# Nanobody mutations against a DUF211 domain-containing protein

The target is a DUF211 domain-containing protein from Candidatus Lokiarchaeota.

Target sequence: MIRRLVLDILKPFDPEINIVATELINRCKNSNDVSVNITVYEVDKLTTTCKVIIEGTHLDYDEIQEILISMNCVIHSLDQVVAGSKLVEDIDTPLD

Starting nanobody (the binder, numbered sequentially along its chain): QVKLEESGGGLVQAGGSLRLSCAASERSSSINDMAWFRQAPGAEREFVAVIGWITGRTYYADSVKGRFTISRDNAKVTVYLQMNNLKREDTAVYFCAVERLIRRGRLPELVEYWGQGTQVTVSS

The predicted pose of the binder on its target:
């Protein structure tokens, strides 16, 4: 399962990054478990370059890409992926 | 392919007004931010104003704030620039611009489209 994605994206003038962040949080499945950080790095004419950090427990890259595309944003590169192992439950030590 | 057609330029006296229009040829559901840039003789093309697709927010260059108003008609896919209290330094070719997401093959990309420009000349 994917726990973090770091994306370099190209964004149009509208929407502003606060809207992009809230759309990602609100439209991902399991939205209560998703956090987003967006930083603008460069503005060139009509295009803004942003770094997007997304954290959660079951991130879906294809879902995130489609949400970004719906706001006319393009993933330029996938810079980091953090994947977790399966959940390991602690078992009370009566069987040590 | 988007084609942009500007109109409304011309000769106007200082203090006067003009309204520029730019119609996009594409009639589909594509929604794009639309902007105006201008280029005076011997100068680089400079930003004038932009209007957002989703929120409709606007942003203006400092040199035109309070005098120019950008607006759009989404049904016609048309952007307007109302220019009031024109000054000689506003003389330039005005260009309409849009940025679209193109889904060509597997990789989407943002592409810029520019109009041919319309001349605005402000006389004394």
């Amino acid at each position: 399962m994917i726990r973090r994605l770091v994306l370099d994206i190209l964004k149009p003038f509208d929407p502003e990054i606060n809207i992009v962040a809230t759309e990602l949080i609100n439209r991902c499945k399991n939205s209560n478990d998703v956090s987003v950080n967006i930083t603008v790095y460069e503005v060139d004419k009509l295009t803004t370059t942003c770094k997007v950090i997304i954290e959660g427990t079951h991130l879906d890259y294809d879902e995130i890409q489609e949400i970004l595309i719906s706001m006319n944003c393009v993933i330029h590169s996938l810079d980091q992926v953090v994947a977790g192992s399966k959940l390991v439950e602690d078992i009370d030590t009566p069987l040590d | 392919q988007v084609k942009l057609e500007e109109s409304g330029g011309g000769l106007v006296q200082a203090g006067g007004s003009l309204r520029l229009s730019c119609a996009a040829s594409e009639r589909s559901s594509s929604i794009n931010d639309m902007a105006w840039f201008r280029q005076a003789p011997g100068a680089e093309r400079e930003f004038v104003a932009v209007i957002g697709w989703i929120t409709g927010r606007t942003y203006y260059a400092d040199s035109v704030k309070g005098r120019f108003t950008i607006s759009r008609d989404n049904a016609k896919v048309t952007v307007y620039l109302q220019m009031n209290n024109l000054k000689r330094e506003d003389t330039a070719v005005y260009f309409c611009a849009v940025e679209r997401l193109i889904r060509r093959g597997r990789l989407p990309e943002l592409v810029e489209y520019w109009g041919q420009g319309t001349q605005v000349t402000v006389s004394s």

All structures and mutation effects come from computation, and none has been measured experimentally.

## 1. Leu101Phe

Leu101, in the binder's CDR3, rests against target residues Ile69, Asn72 and Val74. Replacing it with phenylalanine is predicted to weaken binding, so the starting design remains the baseline. The pose shifts, and the ring keeps Val74 but trades the other partners for the target's Leu10, Pro12 and Thr47. Binder Phe37 also loses target Leu46, which suggests that this background accommodates the ring only at a cost elsewhere.

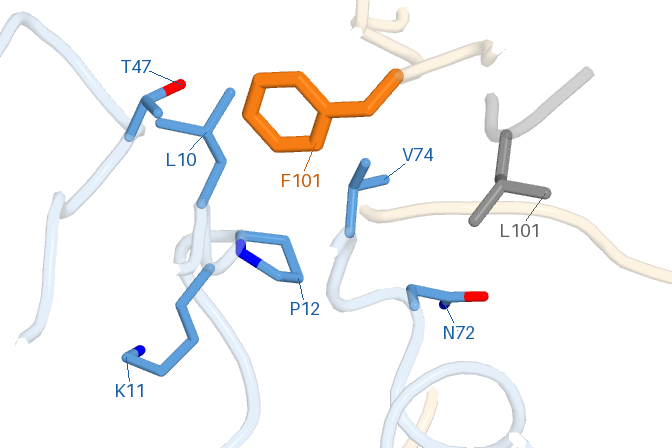
Leu101Phe near target Leu10, Pro12, Thr47, Asn72 and Val74, with the old binder overlaid on the new pose, the old side chain gray, the new one orange and target residues blue. Here and below, any dashes link polar atoms that lie close in one sampled model; a bond that most other predictions lack is treated as absent in the text.

## 2. Arg57Leu + Leu110Asp

Arg57 in CDR2 forms salt bridges with target Asp14 and Glu16 and hydrogen-bonds to the Phe13 backbone. Leu110 in CDR3 contacts target Leu10 and Lys11. Predicted binding is greatly reduced, and the pair is discarded. No reliable pose emerges. Removing a positive charge from an acidic loop and placing a carboxylate beside a leucine are both plausible causes, but their effects cannot be separated.

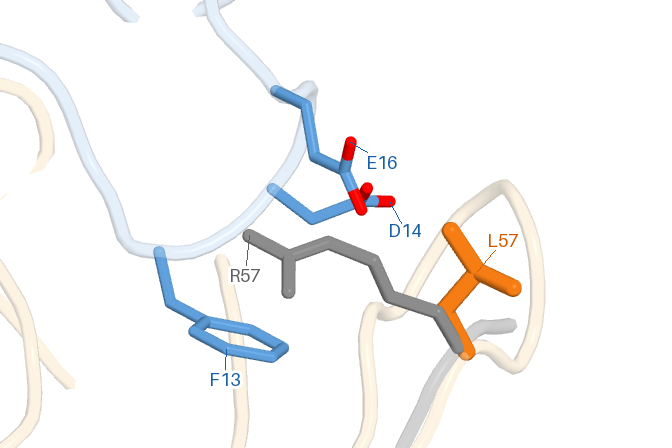
Arg57Leu beside target Phe13, Asp14 and Glu16, with the variant superimposed on the baseline pose.

## 3. Asp33Ser

Asp33 in CDR1 touches target Phe13 and Asp14 and hydrogen-bonds to their backbone, with its negative charge close to that of Asp14. The mutation is predicted to be beneficial and enters the baseline. Ser33 keeps only the Phe13 contact, while neighboring binder Asn32 takes over the backbone hydrogen bonds and reaches target Pro12. The small, neutral side chain probably relieves charge repulsion without leaving the loop's backbone unpaired.

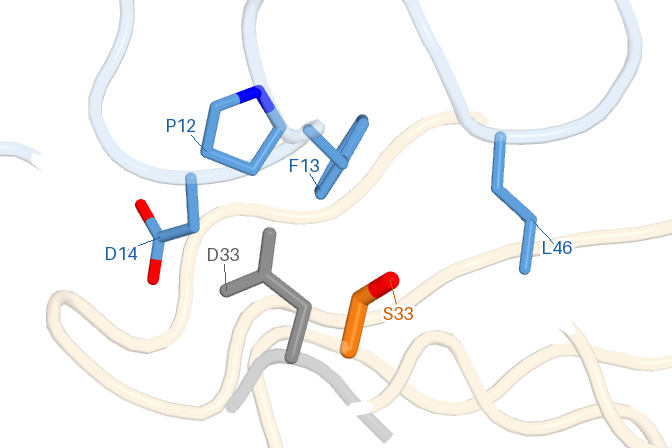
Asp33Ser with target Pro12, Phe13, Asp14 and Leu46.

## 4. Thr58Ile

Thr58 in CDR2 only grazes target Phe13. Isoleucine here is predicted to be neutral and is not adopted. Its contact with Phe13 is just as marginal, so the added hydrophobicity has little to act on. Elsewhere, binder Arg57 moves near the like-charged target Lys11, and binder Glu112 loses its hold on target Leu46.

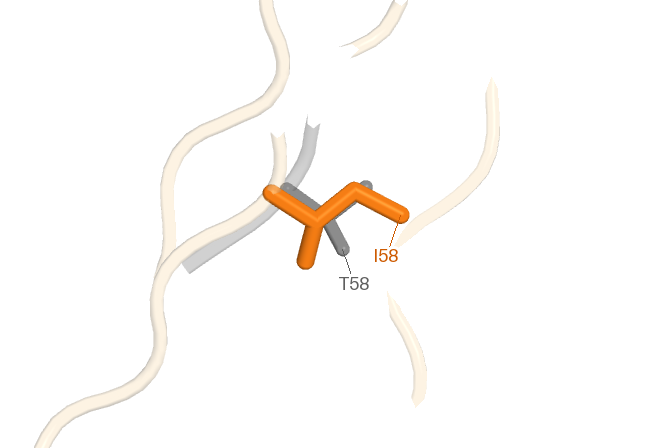
Thr58Ile, with no target residue near enough to be drawn.

## 5. Glu99Leu + Glu112Val

Both glutamates lie in CDR3 and touch target Leu46. Glu99 also contacts Pro12 and hydrogen-bonds to the Phe13 backbone, while Glu112 contacts Lys45 and hydrogen-bonds to the Leu46 backbone. Together the mutations are computed to be favorable, and both are carried forward.

Leu99 sits against target Pro12, Leu46 and Thr47, and Val112 against Leu46. The glutamates' hydrogen bonds disappear, as do some made by binder Asn32 and Arg103. Covering the exposed Leu46 with hydrocarbon instead of carboxylates likely outweighs these losses, although neither mutation can be credited alone.

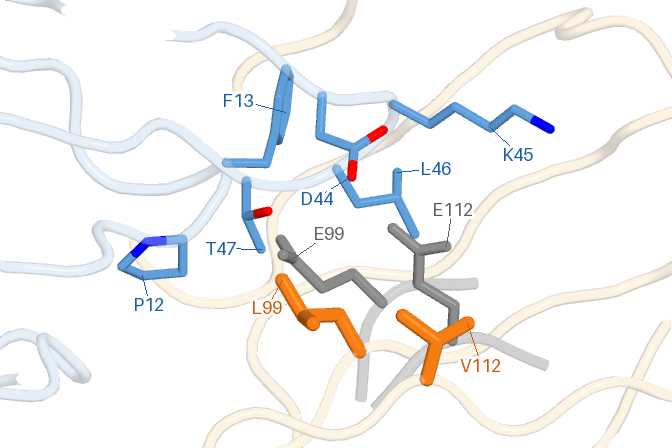
Glu99Leu + Glu112Val with target Pro12, Phe13, Lys45, Leu46 and Thr47.

## 6. Ser29Asp

Ser29 in CDR1 has no persistent contact with the target. Predicted binding is essentially unchanged by aspartate, and the baseline stands. Asp29 likewise stays clear of the target. The pose shifts, with binder Ile54 gaining target Met71 and binder Ser33 losing target Phe13, among other exchanges that apparently balance out.

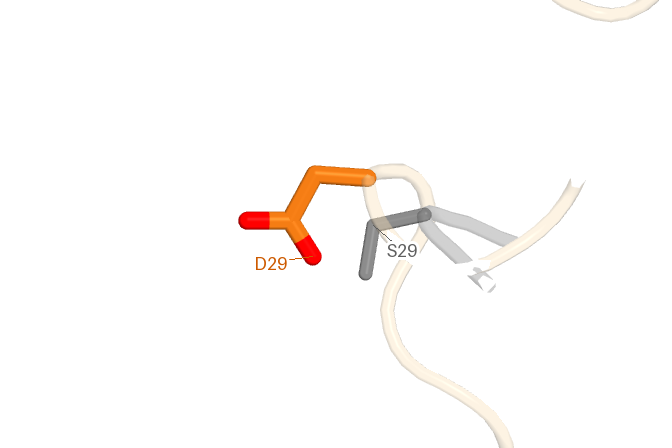
Ser29Asp, with no target residue close enough to appear.

## 7. Gly52Met

Gly52 in CDR2 lies at the fringe of target Phe13 and Asp14. Methionine is predicted to be strongly deleterious and is rejected. It presses against Asp14, and binder Asn32 loses its hydrogen bond to that residue's backbone while Ser33 loses Phe13. New contacts, including a hydrogen bond from binder Tyr59 to Asp14, do not compensate. Glycine's lack of a side chain probably leaves room that the target loop needs.

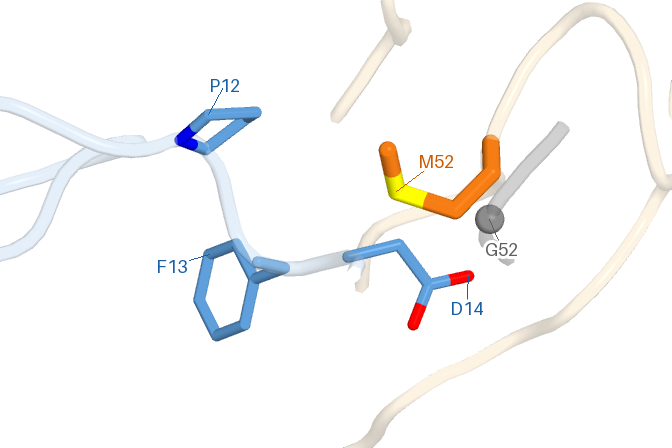
Gly52Met beside target Pro12, Phe13 and Asp14.

## 8. Leu99Ile

Leu99 in CDR3 spans target Pro12, Leu46 and Thr47. Its isomer is predicted to be harmful, and leucine stays. Ile99 retains only Leu46. Because isoleucine branches closer to the backbone, it likely cannot fill the same space despite its similar hydrophobicity.

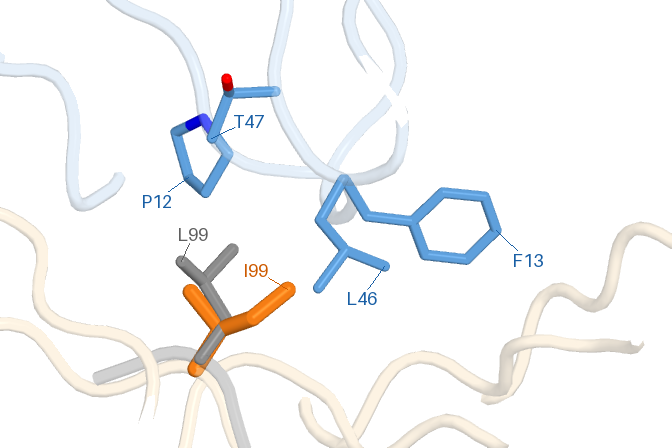
Leu99Ile with target Pro12, Phe13, Leu46 and Thr47.

## 9. Thr58Ile

This CDR2 mutation returns on a baseline that now carries Leu99 and Val112, with Thr58 still only brushing target Phe13. Here it is predicted to be helpful and is retained. Ile58 itself gains no contact. Binder Ala35 reaches target Leu46 and binder Thr55 reaches Pro15, but Arg57 loses its salt bridge to Glu16. These mixed changes do not clearly explain the gain, which appears indirect and dependent on the background.

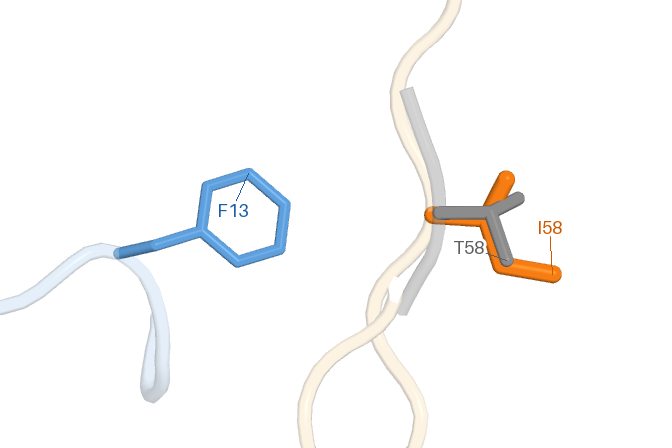
Thr58Ile near target Phe13.

## 10. Ser29Asp + Leu101Phe + Arg106Gly

Ser29 in CDR1 and Arg106 in CDR3 make no lasting target contacts, and Leu101 now touches only target Asn72. The combination is predicted to strengthen binding and becomes the baseline. Asp29 and Gly106 remain off the interface, whereas Phe101 covers Asn72, Val74 and the helix residue Ile69. Binder Arg57 also recovers its salt bridge to Glu16.

Unlike in candidate 1, the ring settles on the patch that leucine originally occupied. Fuller coverage there is a plausible source of the gain, but this candidate alone cannot apportion it among the mutations.

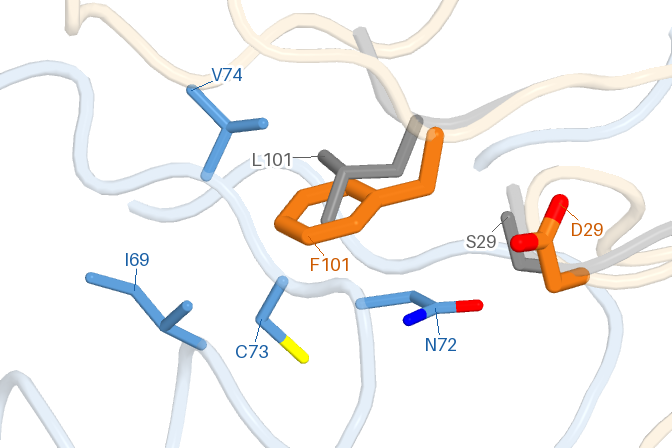
Leu101Phe and Ser29Asp, shown with target Ile69, Asn72, Cys73 and Val74.

## 11. Val50Leu

Val50 in CDR2 contacts both Phe13 and Leu46 of the target. The change to leucine is computed to be unfavorable and is dropped. Leu50 has the same partners, so the contacts do not account for the result. The longer side chain may simply fit less well between them.

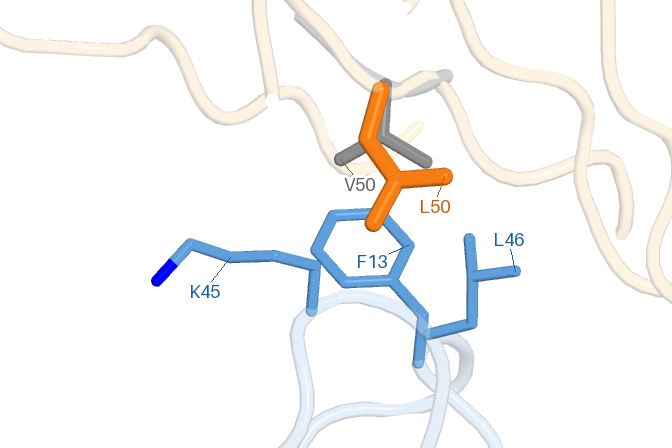
Val50Leu with target Phe13, Lys45 and Leu46.

## 12. Asn32Glu + Ile58Trp

Asn32 in CDR1 touches target Pro12 and Asp14 and hydrogen-bonds to the Asp14 backbone and to Asn72. Ile58 in CDR2 has only a glancing contact with Phe13. The pair is predicted to be very harmful, and neither mutation is kept.

Glu32 preserves the backbone hydrogen bond but loses Asn72 and brings a negative charge near Asp14, while Trp58 remains peripheral. Binder Trp53 and Ile54 lose their backbone hydrogen bonds to Asp14, although Arg57 gains a salt bridge to it. Repulsion would agree with the result for Asp33Ser, but the bulky tryptophan could also disturb CDR2.

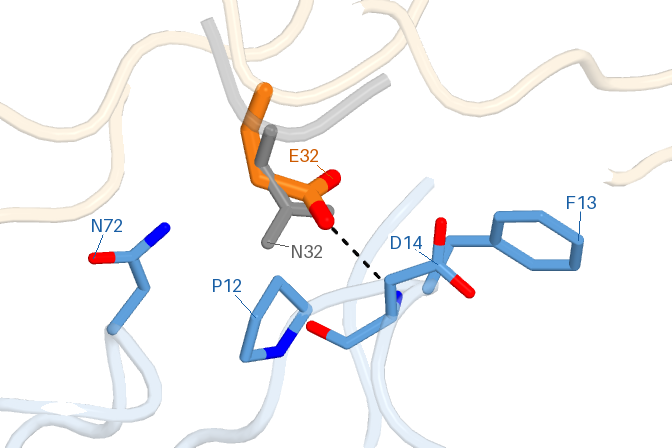
Asn32Glu with target Pro12, Phe13, Asp14 and Asn72.

## 13. Asn32Gly + Trp53Leu + Arg57Ala

All three binder residues hold the same target loop. Asn32 in CDR1 and the backbone of Trp53 in CDR2 hydrogen-bond to Asp14, while Arg57 bonds to the Phe13 backbone and pairs with Glu16. Predicted binding is sharply reduced, leaving the baseline in place.

Gly32 and Leu53 hardly reach the target, and Ala57 keeps only a nonpolar contact with Phe13. Dismantling so much of the polar network probably explains the drop, though the share of each mutation is unknown.

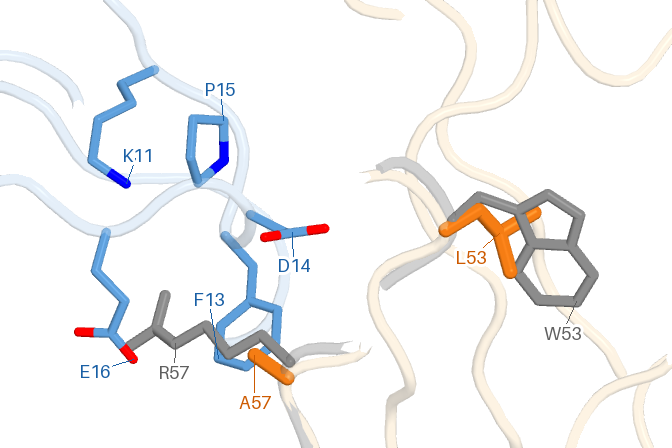
Arg57Ala and Trp53Leu with target Lys11, Phe13, Asp14, Pro15 and Glu16.

## 14. Phe101Leu

Phe101 in CDR3 lies across target Ile69, Asn72 and Val74. Reverting it alone is predicted to be deleterious, so phenylalanine stays. Leu101 moves toward target Leu10, Lys11 and Pro12, with a backbone hydrogen bond to Asn72, and the salt bridge from binder Arg57 to Glu16 disappears.

This supports a contribution from the ring in candidate 10. In both this comparison and candidate 1, the favored residue is the one that covers Ile69, Asn72 and Val74, suggesting that placement matters more than size.

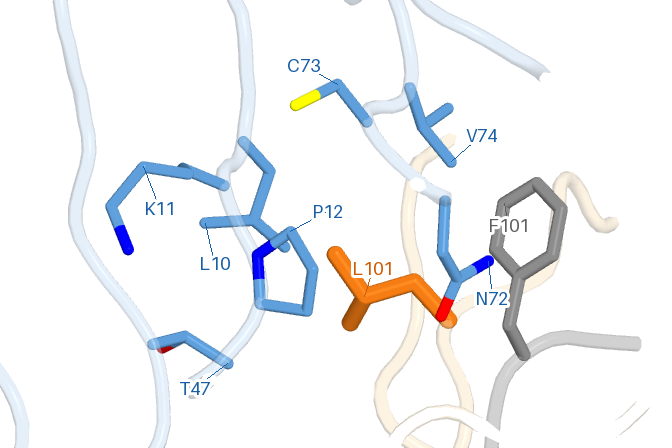
Phe101Leu with target Leu10, Lys11, Pro12, Asn72 and Val74.

## 15. Arg100Val

Arg100 sits between two interface residues of CDR3 but does not consistently touch the target. Valine is predicted to be harmless, with no advantage, and is not adopted. It too makes no stable contact, so the side chain at this position probably contributes little to the interface.

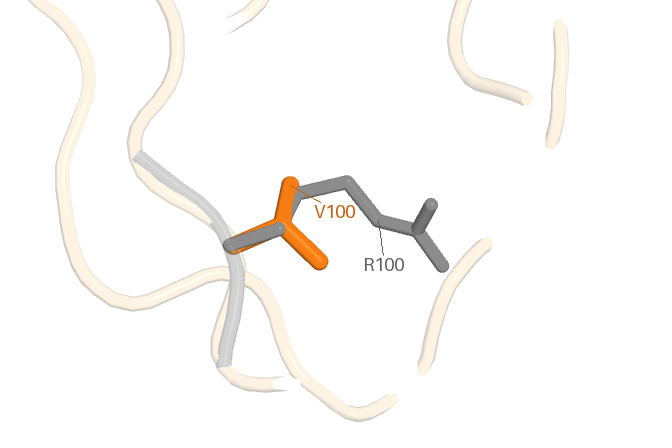
Arg100Val, with no target residue within drawing range.

## 16. Leu99Ile

Leu99 still bridges target Pro12, Leu46 and Thr47, now in a baseline containing Ile58 and Phe101. Isoleucine is computed to be highly unfavorable and is rejected. As in candidate 8, it reaches only Leu46. This time binder Leu110 also loses target Thr47 and Val112 loses Leu46, suggesting that leucine's shape supports the surrounding CDR3 packing.

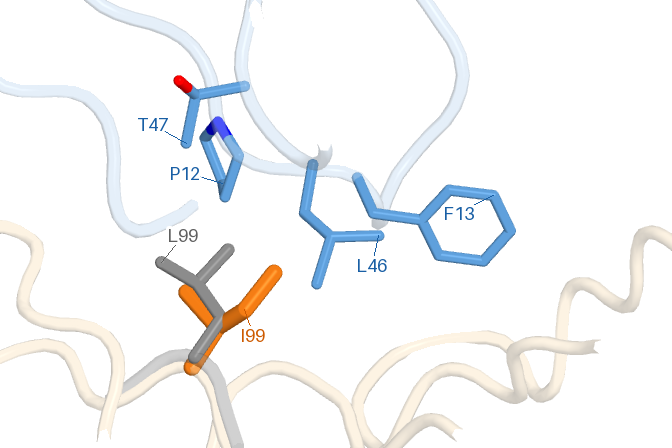
Leu99Ile among target Pro12, Phe13, Leu46 and Thr47.

## Final design and target preferences

The best design is candidate 10, which carries Ser29Asp + Asp33Ser + Thr58Ile + Glu99Leu + Leu101Phe + Arg106Gly + Glu112Val. Its predicted binding is greatly improved over the start, and its interface is modelled with confidence.

Final sequence: QVKLEESGGGLVQAGGSLRLSCAASERSDSINSMAWFRQAPGAEREFVAVIGWITGRIYYADSVKGRFTISRDNAKVTVYLQMNNLKREDTAVYFCAVLRFIRRGGLPELVVYWGQGTQVTVSS

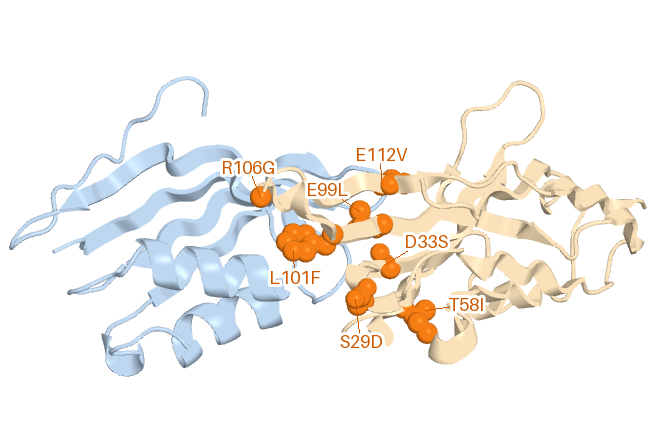
The final complex, with the target pale blue, the binder pale orange and side chains that differ from the start as orange spheres.

At the target loop from Pro12 to Glu16, the predictions favor hydrogen bonding and a positive partner. Binder Asn32, Thr55 and the backbone of Trp53 and Ile54 engage Asp14, while Arg57 bonds to the Phe13 backbone and pairs with Glu16. Small, neutral Ser33 joins Val50 and Tyr59 around Phe13, and glycine at position 52 appears to leave necessary room.

Around target Leu46, the predictions favor well-fitted hydrophobic side chains: leucine at binder position 99 and valine at 50 and 112, supported by Ala35 and framework Phe37. Binder Leu110 covers target Leu10, Pro12, Thr47 and Val74. Phenylalanine is preferred at position 101 where the background lets it lie on Ile69, Asn72 and Val74.

The predictions argue against acidic side chains near target Asp14 or Leu46, bulk at binder position 52, isoleucine at 99 and leucine at 50. They also disfavor stripping the polar contacts of Asn32 and Arg57, although these residues were changed only in combinations. Positions 29 and 100 appear tolerant, while the value of mutations at 58 and 101 depends on the rest of the binder.